The target is a putative pre-16S rRNA nuclease from Pseudomonadota.

Target sequence: MPEASEPKNPSIVVALDFGLRRIGIASGDTLTRTANPRVTLANGLQGPDWIAIERVISDLRPARLAVGEPYNADGSPSALTEAARRFAEELSRRSALPVDLVDERHSSQDAQERLRGMRASGQRGRRVRREDVDAVAAAVILERWFAESTQR

Starting minibinder: SNIIMNDFEEDIVLSIEEVERNIMNFPVPRLLPMVDYLMELVAESKQKAFREEFGAYLRRLKRRVERRDQ

Co-folded model of the target and the binder:
């Protein structure tokens, strides 16, 4: 049976890790299928900093976007889950780009171990900041997005 | 406080503090949805002491916001 094919020409994909106070951002392309942490943006009291987000999108020129869908540890939806869905809708409207939600409950064990290691290093006073962890979390979302596109 | 908070709970507290610092700087219709959102997030914490302390605090903060312009 034929596999679901990837695009022959590379497309840039940007992934966003939506959170209460910060949004982590990563990018990659469909040819190499690598995910690179880029930046973490602070949210304002009024919500996401859309000027900053739109500047990042303008600089990276992605063909599509991915937004992580966070859940409680027990797998149940939270208020942050709903906020991430609303953010994805607004992002699609503002960017005029397709936005996929990526279920964060199914990230790989290797990805989860990387994040735990980075968080532990920050606790020990190493030079890993929360902002760096957020951008890596966005890269994990993008890795998941790549894995899901292969299975389609 | 005697409450040991995880990173997410710390972010909630920082956001509460930001609302307080800006209570006169934003229209009430902009502040109330943020307070309500924070109340929902506090209620999801598995730490009973956190829920009780910050739930009560947010209810008081909500009343201050609602009454600001009266």

All structures and binding outcomes here are computed predictions, and none has been measured.

## Variant 1: positions 18 and 44

With E18->A + E44->M, the binder is predicted to be a far looser partner than the starting design, which is the reference until a variant improves on it. Binder E18, in helix 1, forms a salt bridge with target R21 and touches L45. Binder E44, in helix 2, meets target S78 and hydrogen-bonds to the backbone of A79. Neither replacement can make these polar bonds, and the variant cannot be reliably placed on the target. Either swap could be responsible.

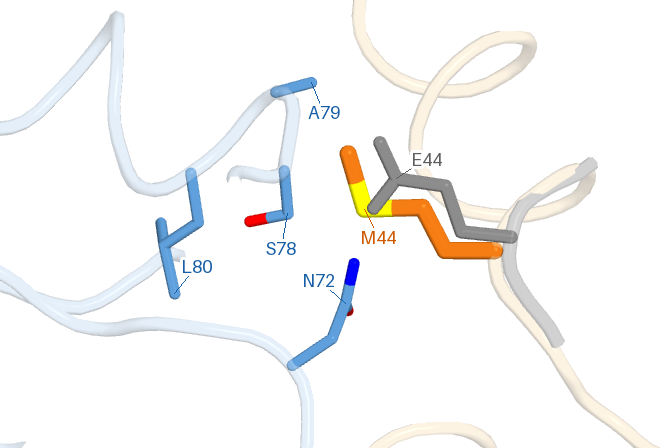
E44->M overlaid on the reference pose, with the old side chain gray, the new one orange and target N72, S78, A79 and L80 blue. Here and below, any dashes link polar atoms that lie close in one sampled model; the text follows the consensus of the predictions, so the two can differ.

## Variant 2: position 38

For L38->F, the predicted binding verdict is much worse. Binder L38, in helix 2, rests against target L20. Phenylalanine is also hydrophobic, so its bulk may be the problem, though no trustworthy complex emerges to confirm this.

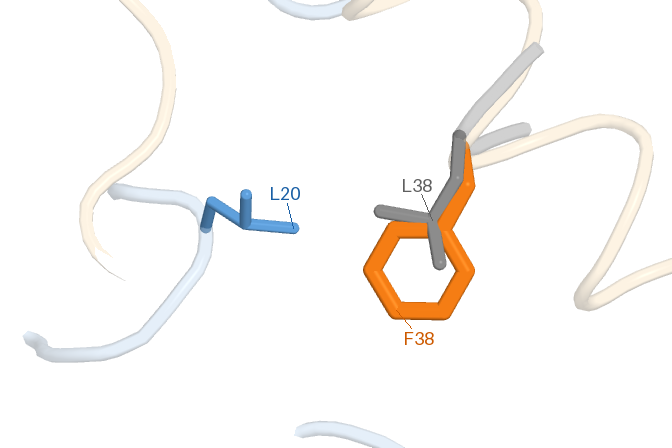
L38->F overlaid on the reference pose beside target L20.

## Variant 3: position 31

If L31->D were made, binding would probably be severely compromised. Binder L31, in helix 2, only grazes target L45, yet the variant has no dependable binding mode. So faint a contact does not explain the loss.

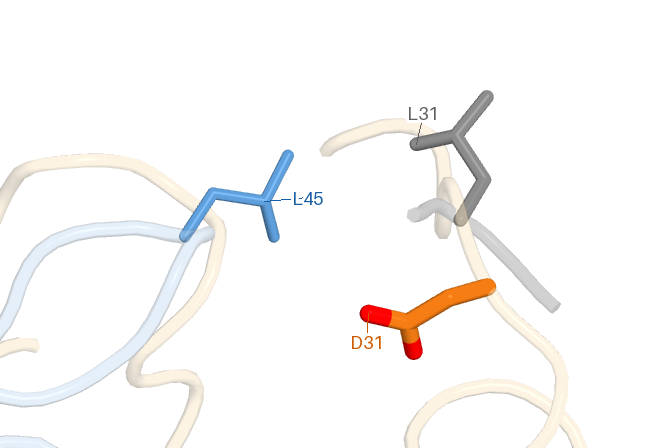
L31->D overlaid on the reference pose near target L45.

## Variant 4: positions 14 and 22

L14->M + N22->L sends predicted binding far below the reference. Along helix 1, binder L14 lies against target R21 and binder N22 against target L45. The variant's placement is too uncertain to show new contacts, and the two effects cannot be separated.

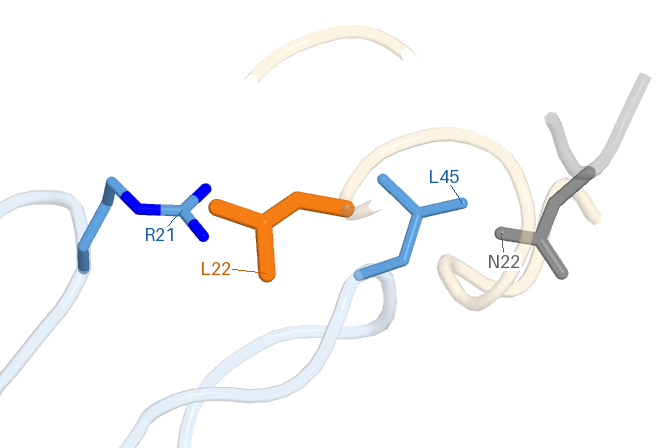
N22->L overlaid on the reference pose, with target R21 and L45.

## Variant 5: position 30

The computed outcome for R30->Y is a large loss. Binder R30, in helix 2, just brushes target Q46, and with tyrosine no convincing complex forms. The contacts offer no clear reason.

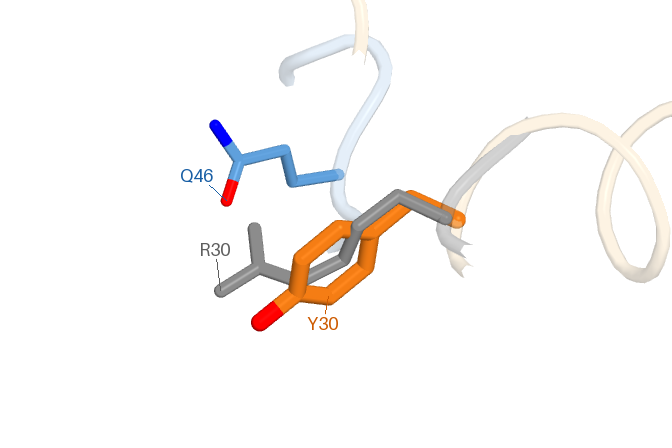
R30->Y overlaid on the reference pose near target Q46.

## Variant 6: position 18

The E18->I swap is predicted to be highly detrimental, with no reliable bound arrangement. Isoleucine cannot keep the salt bridge to target R21, and its branched side chain suits helices less well. Both may contribute.

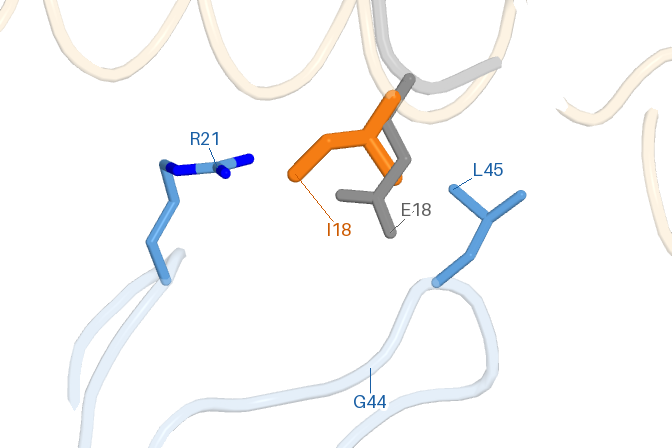
E18->I overlaid on the reference pose, with target R21, G44 and L45.

## Variant 7: positions 7 and 18

If D7->Y + E18->L is engineered in, the target is expected to find the binder a much looser partner. Binder D7, in helix 1, pairs with target R130, as binder E18 does with target R21. Losing both negative charges plausibly explains why no clear binding mode remains.

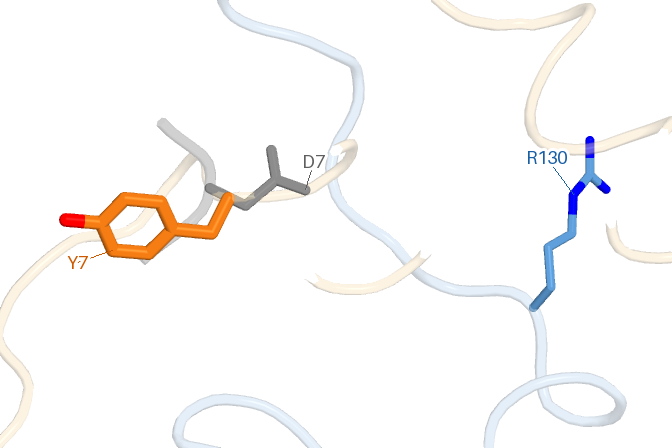
D7->Y with target R130.

## Variant 8: position 40

For E40->K, the predicted binding verdict is improved. This helix 2 position touches target A79 before and after, while binder E44 gains a hydrogen bond to target S78. Lysine makes no salt bridge with the target, so it may act indirectly, perhaps by steadying E44 one helical turn away. The swap is carried forward in the new reference.

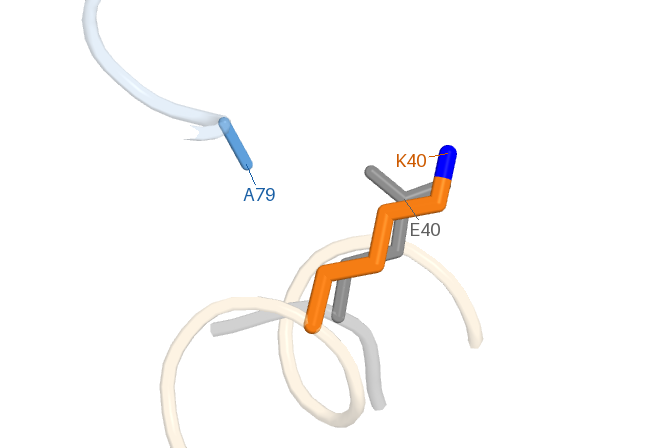
E40->K beside target A79.

## Variant 9: position 31

If L31->V were made, binding would probably suffer badly. The light touch on target L45 gives way to an uncertain placement of the whole binder. Since valine and aspartate both fare poorly, leucine's shape or helix preference may matter beyond hydrophobicity alone.

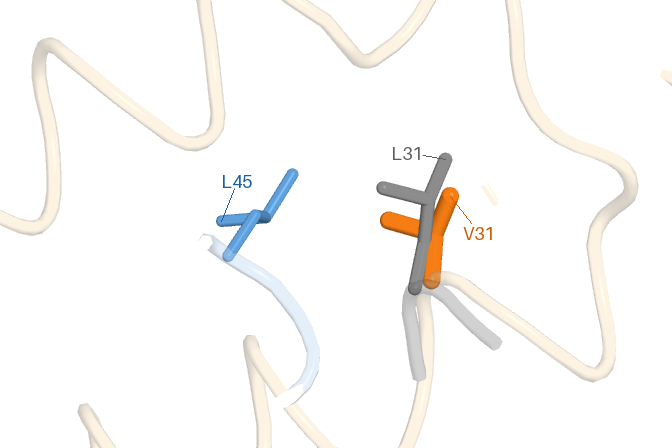
L31->V overlaid on the reference pose near target L45.

## Variant 10: positions 34 and 37

M34->Y + Y37->L moves predicted binding up from the reference. In helix 2, binder M34 meets target L45, whereas Y34 spans L20, G44 and L45. Binder Y37 contacts target L20, A79 and A83, whereas L37 keeps only A79. Binder E18 also gains a hydrogen bond to the backbone of target L45, and binder L31 settles against that leucine.

The aromatic ring may be better placed at 34, where it links two target leucines, but neither swap is tested alone. Both join the reference.

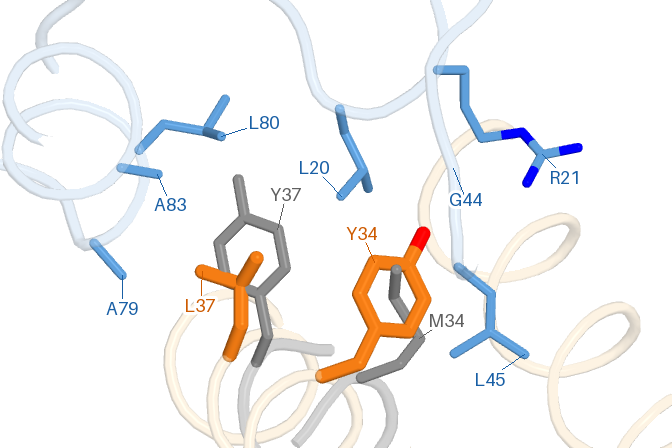
M34->Y + Y37->L among target L20, R21, G44, L45, A79, L80 and A83.

## Variant 11: position 18

The modelled outcome for E18->L, against the updated reference, is a loss. Leucine lies against target G44 and L45 but gives up the R21 salt bridge and the L45 backbone hydrogen bond. Nonpolar contact apparently cannot replace them, even with a new backbone hydrogen bond from binder D7 to target R130.

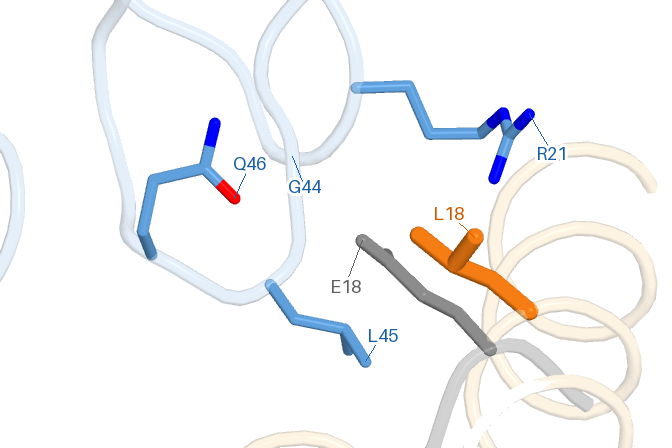
E18->L with target R21, G44, L45 and Q46.

## Variant 12: position 41

L41->F is computed to be strongly detrimental. Binder L41, in helix 2, nestles among target L20, A79 and L80, while the variant finds no dependable fit. The ring may be too large for this hydrophobic space.

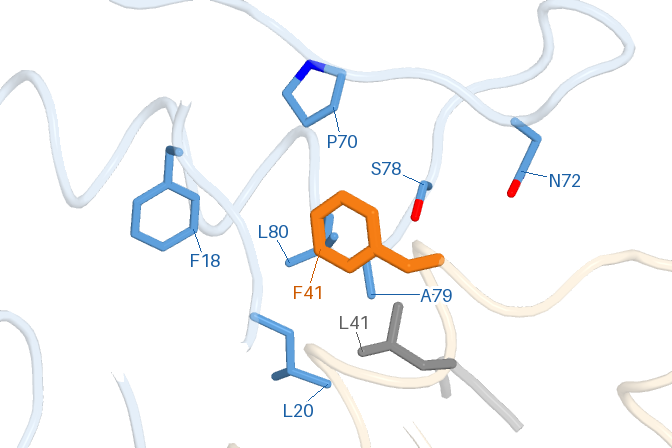
L41->F overlaid on the reference pose among target F18, L20, P70, N72, S78, A79 and L80.

## Variant 13: position 46

With K46->R, the binder is predicted to be an essentially unchanged partner. Binder K46, in a loop, forms a salt bridge with target D74, whereas arginine only skims target A73 and D74. That bridge seems to contribute little. The reference keeps lysine.

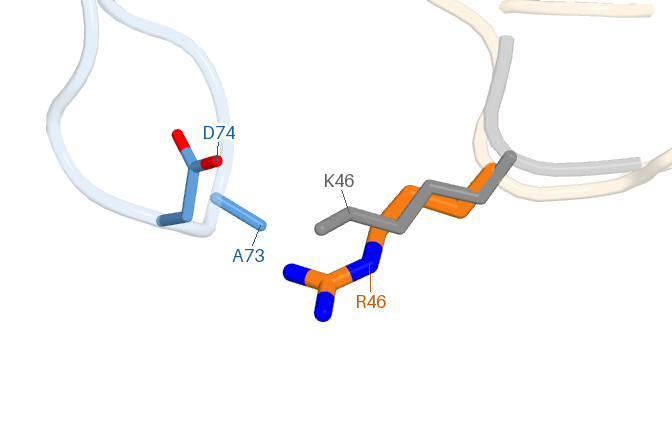
K46->R near target A73 and D74.

## Variant 14: positions 8 and 14

For F8->H + L14->F, the computed verdict is much worse binding, with no credible complex. Binder F8, in helix 1, leans on target L80, and binder L14 now only grazes target R21. Histidine may weaken a hydrophobic contact, or phenylalanine may crowd the arginine, but the pair leaves this unresolved.

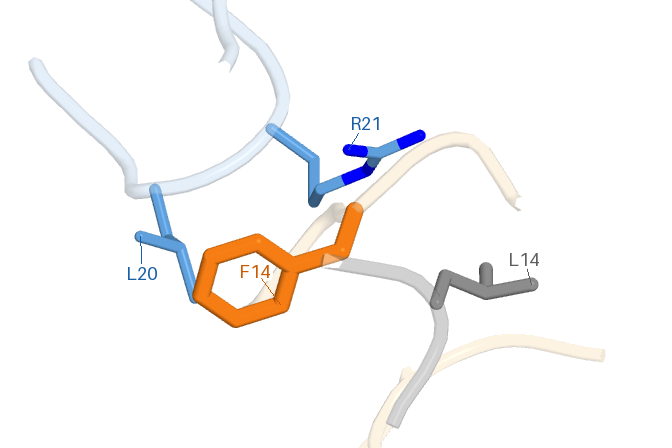
L14->F overlaid on the reference pose, with target L20 and R21.

## Variant 15: position 10

If E10->Y were made, binding would probably be about the same. This helix 1 position trades a salt bridge with target R130 for a glancing contact, while binder D7 gains contact with target Q123. The bridge looks dispensable, but the swap is not kept.

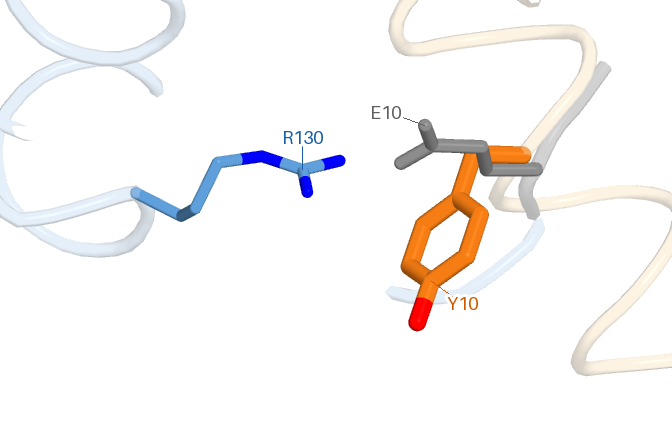
E10->Y beside target R130.

## Variant 16: position 14

L14->E leaves predicted binding roughly flat. Glutamate turns a faint contact with target R21 into a salt bridge, and binder Y34 gains a hydrogen bond to the same arginine. Binder E18 already pairs with it, so another acid may add little. The reference stands.

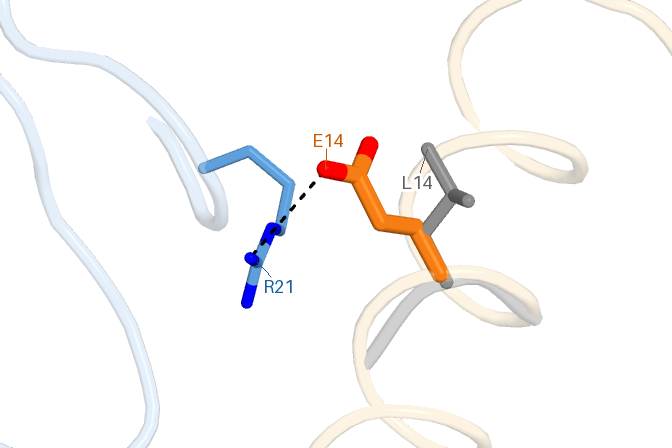
L14->E beside target R21.

## Variant 17: positions 10 and 26

The expected outcome for E10->Q + F26->L is a wash. Binder Q10 loses the salt bridge to target R130, again suggesting it is optional. Binder L26, in a loop, keeps phenylalanine's contacts with target L45 and Q46, and binder F8 gains contact with target L20. Neither swap is retained.

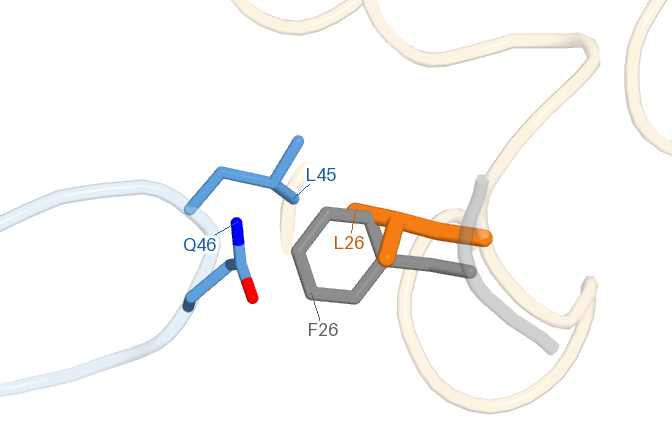
F26->L with target L45 and Q46.

## The final design and what the target wants

The best design is variant 10, carrying M34->Y + Y37->L + E40->K, and it is predicted to bind far better than the start.

Final sequence: SNIIMNDFEEDIVLSIEEVERNIMNFPVPRLLPYVDLLMKLVAESKQKAFREEFGAYLRRLKRRVERRDQ

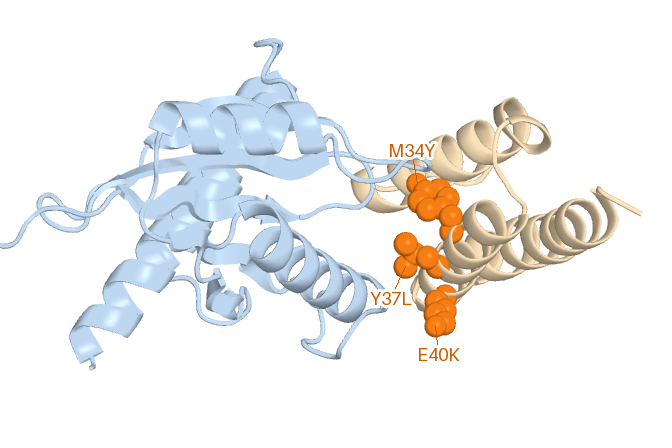
The final complex, with the target pale blue, the binder pale orange and side chains that differ from the start as orange spheres.

The predictions favor an acidic helix 1 facing the target's arginines. Binder D7 and D11 pair with target R130, D11 also reaches target R22, and binder S15 and E18 engage target R21. Glutamate at 18 has the strongest support, since every replacement tried lowers predicted binding.

On helix 2, they favor hydrophobic side chains covering target L20, L45, A79 and L80: leucines at binder positions 31, 38 and 41, and tyrosine at 34 together with leucine at 37. Lysine is preferred to glutamate at 40, beside the binder's E44, which hydrogen-bonds to target S78 and A79.

They argue against phenylalanine at binder position 38 or 41, aspartate or valine at 31, and tyrosine at 30. Positions 10, 26 and 46 tolerate the swaps tried, and an extra salt bridge from position 14 brings no clear predicted gain.